A proline wedged between a leucine and a valine marked the binding site on the target, ureidoglycolate hydrolase from Bacillota. It sat in a largely hydrophobic stretch of loop, with a helix and a charged patch nearby. All statements about binding here come from scoring the interfaces of predicted structures, so both structures and outcomes were computed, not measured.

Target sequence: MVQIKPEELTTESFAPYGRVLEVPDHACTKQGAGWVCWSPVDFMLPDAPVGVGIVRCGQAPQITALERHVSREELLWTTTRDVVMAVDLPVRLGDALARPNIETTRVFRIKAGQAVIIARGAWHSPAFAVQGETEYFFLVEQKADLVDQDAQPWIDFAGGETLEIG

The starting minibinder, 73 residues long: MTDTANFEIDVRKNDDGGYDVTVRVKSTGKVYRLVFRPDNSATFLYDDDTADISAEEFLDIFEDSLEAVKAAR

In silico complex, binder last:
């Protein structure tokens, strides 16, 4: 059993695993009466239809496996409560036998109202509520690849470890 | 051009206000590419030759590249 305490989510701390979408402190790209906009935020998807998913989650169970998507990024955004999510590095993308490695796995706390983009090939758990229940949304490619993705959704840690968040 | 113990790192400002980074591993000659954004977030660009990067090498390259980008500002 490996216990990992959640870290505070910052652009720099999360950078090996993906991006944090924050209101920038630099000049906006567009604005009008009553609004300002920073765009575009680039986001890597295959040239394919996209879908939006919804997860309702409670508190984290013990985690034995992570998943990843080697052809695309994943956008995730929270709603009313903070969540925690385990992530591991986007390495060995061409290796079908690759497994997540507990020694480079980190856990981040994603606050209510935040969004992240999980890097192409980064391993990740579901997100789980810090307390109680909440919902979060995610955006992924929606096509035949979803069937293939489900065929290998959860791969055990290389050492057979169990992760406890907290 | 930044020269660390293990890498030669070329940092070039791109049209989007960030940096294109090319990293050459001195011992093997392998080349990796990253794109950094103004907020220091990054995308690691994989191809057939680089997709099998180890976790240790990924972190070393990422860390040295980030420091080179910060120095280039």
């Amino acid at each position: 059993m490996v216990q990992i305490k959640p870290e505070e989510l910052t652009t720099e701390s999360f950078a090996p695993y993906g991006r944090v979408l924050e209101v920038p402190d630099h000049a906006c790209t567009k604005q009008g009466a009553g609004w300002v906009c920073w765009s575009p935020v680039d986001f890597m998807l295959p040239d394919a239809p996209v879908g939006v998913g919804i997860v309702r989650c409670g508190q984290a169970p013990q985690i034995t496996a992570l998943e990843r998507h080697v052809s695309r990024e994943e956008l995730l955004w929270t709603t009313t409560r903070d969540v925690v999510m385990a992530v591991d590095l986007p390495v060995r993308l061409g290796d079908a036998l690759a497994r997540p490695n507990i020694e480079t796995t980190r856990v981040f706390r994603i606050k209510a109202g935040q969004a992240v983009i999980i890097a192409r090939g980064a391993w990740h758990s579901p997100a789980f509520a810090v307390q109680g229940e909440t919902e979060y949304f995610f955006l992924v490619e929606q096509k035949a690849d979803l069937v293939d993705q489900d065929a290998q959704p959860w791969i055990d840690f290389a050492g057979g470890e169990t992760l406890e968040i907290g | 051009m930044t020269d660390t113990a293990n890498f030669e790192i070329d940092v070039r400002k791109n049209d989007d206000g960030g940096y294109d980074v090319t990293v050459r591993v001195k011992s093997t000659g392998k080349v990796y590419r990253l794109v950094f954004r103004p907020d220091n977030s990054a995308t690691f660009l994989y191809d057939d030759d680089t997709a099998d990067i180890s976790a240790e090498e990924f972190l070393d390259i990422f860390e040295d590249s980030l420091e080179a980008v910060k120095a280039a500002r």

In the starting model, Phe58 on the binder's helix lay against target Pro16, Leu89, Pro90 and Val91, and the helix continued past target Ala15 to Glu12. Binder loop residues Tyr46, Ala51 and Ile53 met the target loop from Pro90 to Leu93, while two binder strands presented Arg37 and Ser41 to target Arg19. Each new design was built on the running best and compared with it.

The first design mutated arginine 37 to glutamate and ranked lower. Binder Arg37 had rested against target Arg19, despite their like charges, and formed a salt bridge with target Asp42. The mutant could not be placed reliably on the target. Glutamate might suit Arg19, but it would also repel Asp42, which may have mattered more.

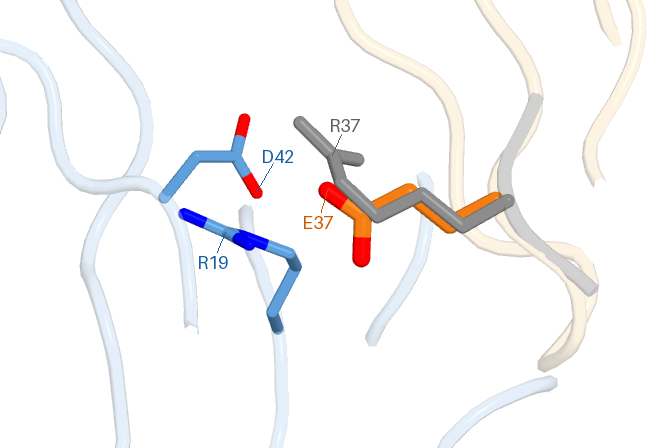
Arginine 37 (gray) to glutamate (orange), overlaid on the earlier pose, with target Arg19 and Asp42 in blue. Only one of the repeated predictions is pictured each time, with dashes for its possible hydrogen bonds; the text goes by what most predictions agree on, which may be fewer bonds.

Changing leucine 59 to methionine together with lysine 70 to arginine left predicted binding essentially unchanged. On the binder's helix, Met59 kept the contact with target Leu89 and added Pro16, while Arg70 preserved the salt bridge to target Glu12. Binder Leu66 lost its contact with that glutamate. Both swaps kept the original chemistry, and neither was carried forward.

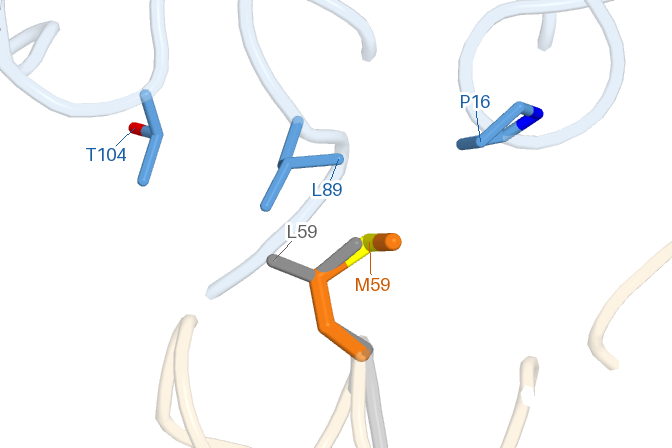
Leucine 59 to methionine, with target Pro16, Leu89 and Thr104.

The calculation favored the next mutation, phenylalanine 62 to methionine. The ring of this helix residue had lain against target Ala15 and Pro16, whereas methionine touched only Ala15. A flexible chain may have fitted more easily against the target helix, although the contacts alone did not explain the gain. This design became the running best.

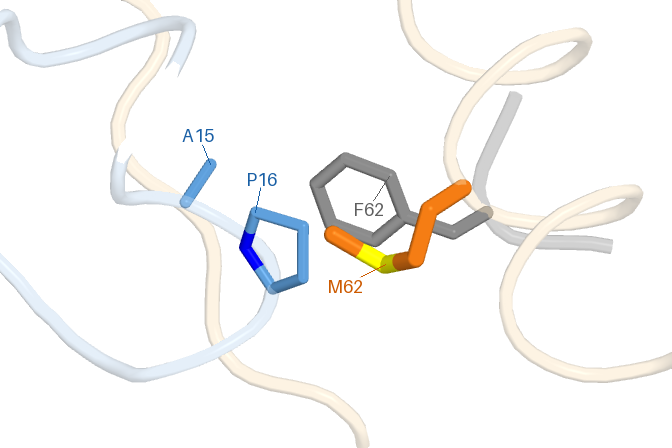
Phenylalanine 62 to methionine, with target Ala15 and Pro16.

A design combining asparagine 40 to aspartate with aspartate 52 to asparagine ranked far lower. Binder Asn40, on a strand, had only grazed target Thr11 and Glu12, and binder Asp52, in a loop, had been at the fringe of target Arg92, Gly94 and Asp95. No dependable binding mode emerged. A new acid near Glu12 and a lost acid near Arg92 were both plausible causes, and this design could not separate them.

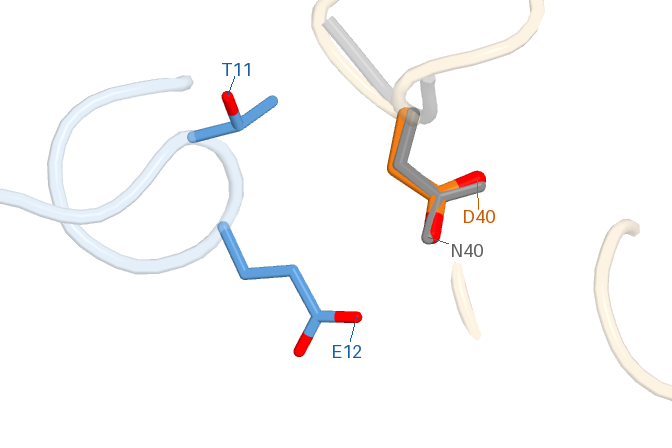
Asparagine 40 to aspartate, overlaid on the earlier pose, with target Thr11 and Glu12.

Predicted binding was reduced when aspartate 39 was mutated to asparagine. This binder loop residue had brushed target Thr11, and its replacement made similarly marginal contact with Thr11 and Val20. The swap removed a charge with little change in shape, but the contacts offered no clear explanation. Asp39 stayed.

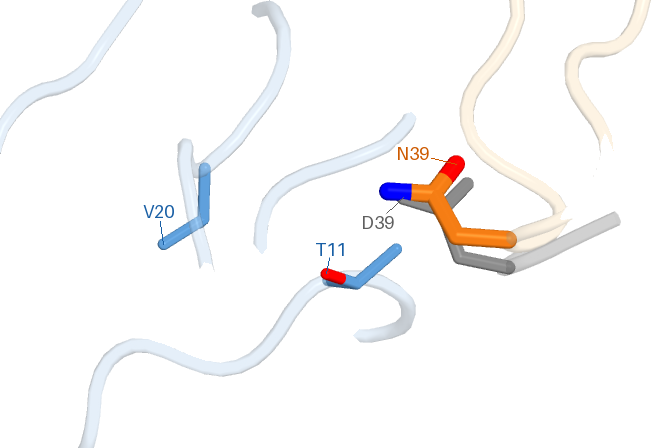
Aspartate 39 to asparagine, with target Thr11 and Val20.

Isoleucine 53 to lysine was predicted to be severely damaging. From its binder loop, Ile53 had leaned on target Val91, pairing two branched hydrocarbon side chains. With lysine, the model found no convincing arrangement of the complex. The likely cost was pressing a charged group against a nonpolar surface that could not replace the water around it.

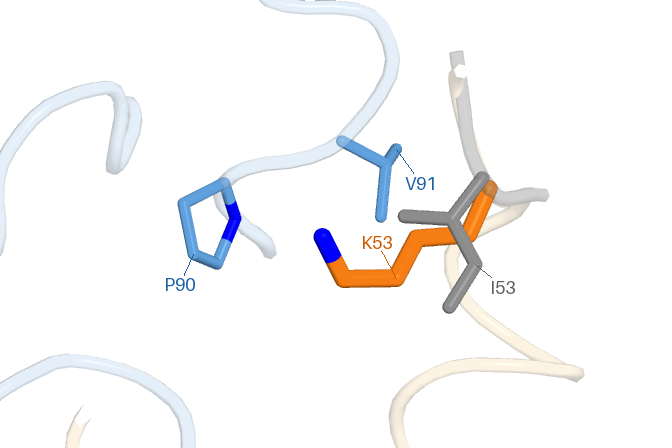
Isoleucine 53 to lysine, overlaid on the earlier pose, with target Pro90 and Val91.

Serine 41 to asparagine, paired with alanine 55 to isoleucine, was strongly disfavored by the calculation. Ser41 on the binder's strand had sat against target Arg19, and Ala55 on its helix had just reached target Leu89, Val91 and Thr104. The mutant's placement was uncertain. Both side chains grew, so crowding was a reasonable guess, but neither mutation could be blamed individually.

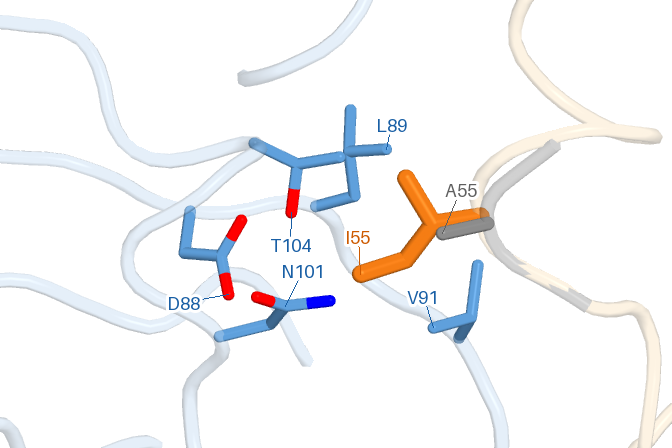
Alanine 55 to isoleucine, overlaid on the earlier pose, with target Asp88, Leu89, Val91, Asn101 and Thr104.

With serine 54 mutated to glutamate, the binder was predicted to bind more tightly. The loop serine had hardly reached target Val91, but the longer glutamate lay along target Arg92 and formed a salt bridge with it. Binder Ile53 also gained a backbone-to-backbone hydrogen bond with Arg92, and binder Tyr46 came to rest against target Arg120. The charge pair probably helped hold the two loops in register. Glu54 joined Met62 in the running best.

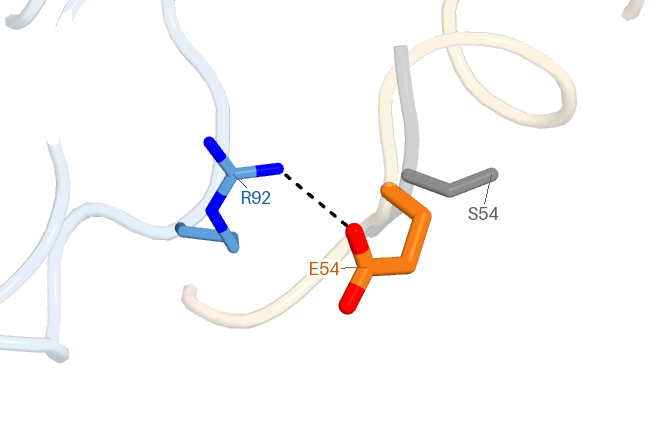
Serine 54 to glutamate, with target Arg92.

Mutating aspartate 52 to glycine sharply reduced predicted binding. Binder Asp52 had made only glancing contact with target Arg92, yet without it the complex could not be modelled with confidence. Glycine both removes the charge and frees the backbone, so either weaker electrostatic attraction or a floppier loop could have been responsible.

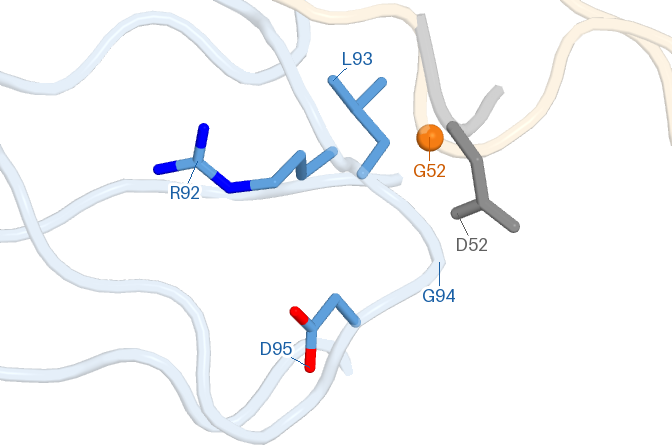
Aspartate 52 to glycine, overlaid on the earlier pose, with target Arg92, Leu93, Gly94 and Asp95.

Aspartate 52 to asparagine, this time on its own, also ranked far below the running best. Again the light touch on target Arg92 gave way to an unreliable model. Asparagine is close to aspartate in size and lacks glycine's flexibility, so the common factor appeared to be the lost carboxylate, which may have complemented Arg92 or shaped the binder loop. This mutation could have accounted for the earlier double mutant's result, leaving the effect of aspartate at binder position 40 unknown.

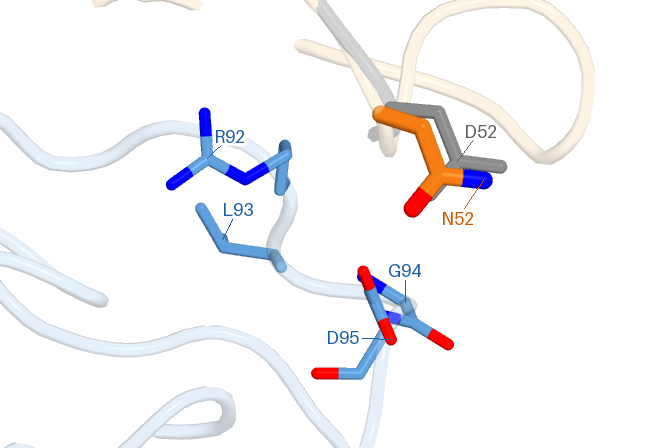
Aspartate 52 to asparagine, overlaid on the earlier pose, with the target loop from Arg92 to Asp95.

The design carrying phenylalanine 58 to valine was predicted to bind much more weakly. The binder's ring had bridged Pro16 on the target helix and Leu89, Pro90 and Val91 on the target loop. The valine version had no well-defined position on the target. Although hydrophobic, valine was presumably too short to span that surface, and its branching also suits a helix less well.

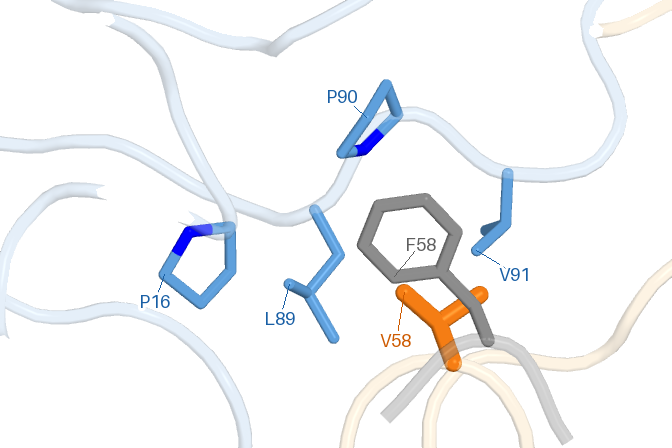
Phenylalanine 58 to valine, with target Pro16, Leu89, Pro90 and Val91.

Alanine 51 to isoleucine and phenylalanine 58 to tyrosine, made together, improved predicted binding. Binder Ile51 kept the backbone hydrogen bond to target Leu93 and added packing against Leu93 and Gly94. Binder Tyr58 retained the ring's contacts, and its hydroxyl formed a hydrogen bond to the backbone of target Pro16. Binder Met62, meanwhile, lost touch with target Ala15. Either mutation or both could have supplied the gain, and both entered the running best.

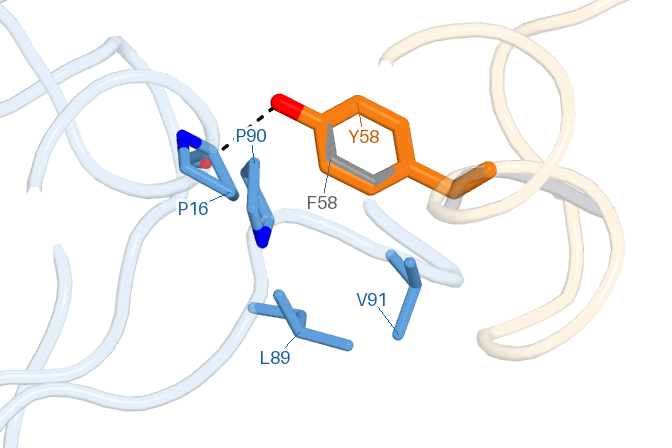
Phenylalanine 58 to tyrosine, with target Pro16, Leu89, Pro90 and Val91.

Reverting glutamate 54 to serine was heavily disfavored by the calculation. The salt bridge and packing with target Arg92 disappeared, serine found no lasting partner, and the binder shifted on the target. Two hydrogen bonds to the target backbone went as well, from binder Asp52 to Gly94 and from binder Ile53 to Arg92. This supported the idea that Glu54 anchored its neighbours in the loop, and it was kept.

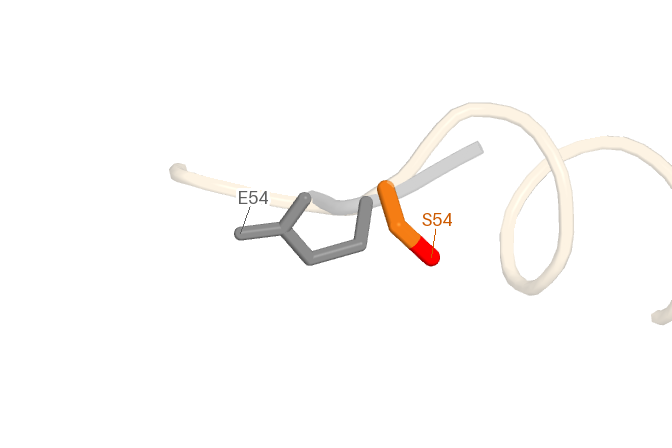
Glutamate 54 to serine, with the old binder overlaid on the new pose and no target residue near enough to draw.

Leucine 59 to phenylalanine ranked lower. In the running best, this helix leucine had nestled against target Pro16 and Leu89, whereas phenylalanine made no consistent contact. Methionine had been tolerated here in an earlier double mutant, so the space seemed to accept aliphatic or flexible chains more readily than a rigid ring.

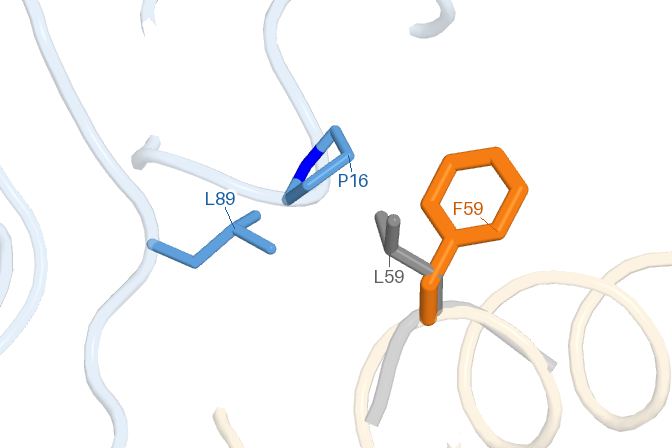
Leucine 59 to phenylalanine, with target Pro16 and Leu89.

Aspartate 15 to alanine was predicted to be tolerated, with no clear gain or loss. Neither side chain at this binder loop position engaged the target in a sustained way. The contrast with binder positions 39, 52 and 54 suggested that the location of an acid mattered more than net charge. The running best stayed as it was.

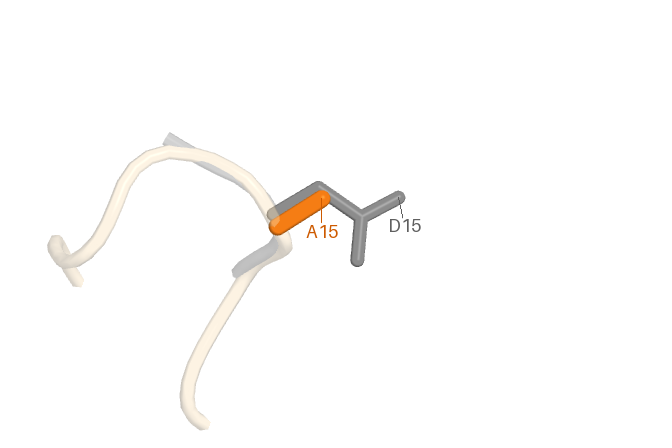
Aspartate 15 to alanine, with no target residue near enough to draw.

When leucine 66 was mutated to arginine, predicted binding was about the same. Arginine lay against target Glu12 from the binder's helix, as leucine had, but formed no salt bridge, and binder Lys70 lost its own bridge to that residue. Extra positive charge apparently brought nothing here, and the mutation was not kept.

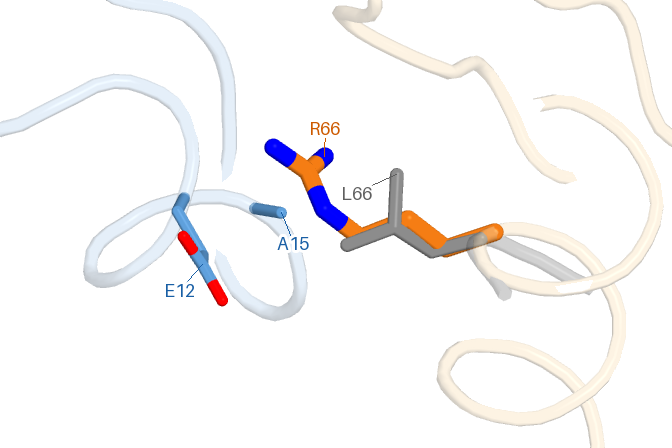
Leucine 66 to arginine, with target Glu12 and Ala15.

The best design overall carried alanine 51 to isoleucine, serine 54 to glutamate, phenylalanine 58 to tyrosine and phenylalanine 62 to methionine. It ranked far higher than the start, and its interface was predicted with confidence.

Its sequence: MTDTANFEIDVRKNDDGGYDVTVRVKSTGKVYRLVFRPDNSATFLYDDDTIDIEAEEYLDIMEDSLEAVKAAR

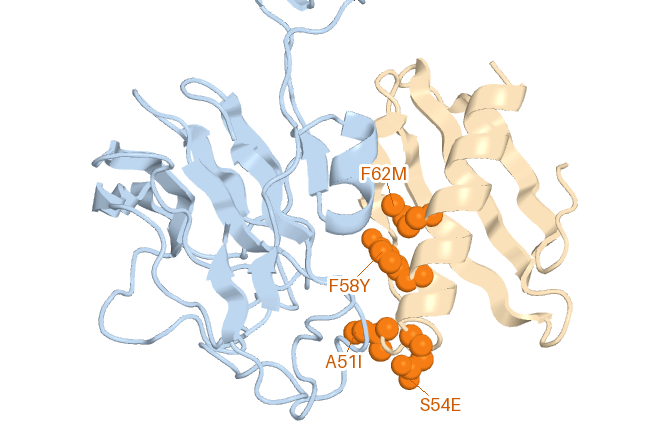
The whole final complex, with the target in pale blue, the binder in pale orange and the side chains that differ from the start as orange spheres.

Taken together, the predictions favored a binder that covered the hydrophobic surface between target Pro16 and Val91 and followed the target loop through Gly94. On the binder's helix, that meant an aromatic ring at 58, leucine or a similar chain at 59, and methionine over phenylalanine at 62. In its loop, it meant aspartate at 52, a hydrophobic residue at 53 and glutamate at 54 to pair with target Arg92. Binder Ile51 and Tyr58 were favored as a pair, Arg37 and Asp39 were preferred to the replacements tried, and Tyr46 contacted the target loop but was never varied.

The changes to avoid, by these predictions, were removing the acid at binder position 52 or 54, putting lysine at 53, shrinking 58 and, less severely, placing a ring at 59, neutralizing 39 or reversing the charge at 37. Enlarging 41 and 55 together was also strongly disfavored. Positions 66 and 70, facing target Glu12, appeared more forgiving, so the close predicted fit was needed mainly from binder positions 52 to 59.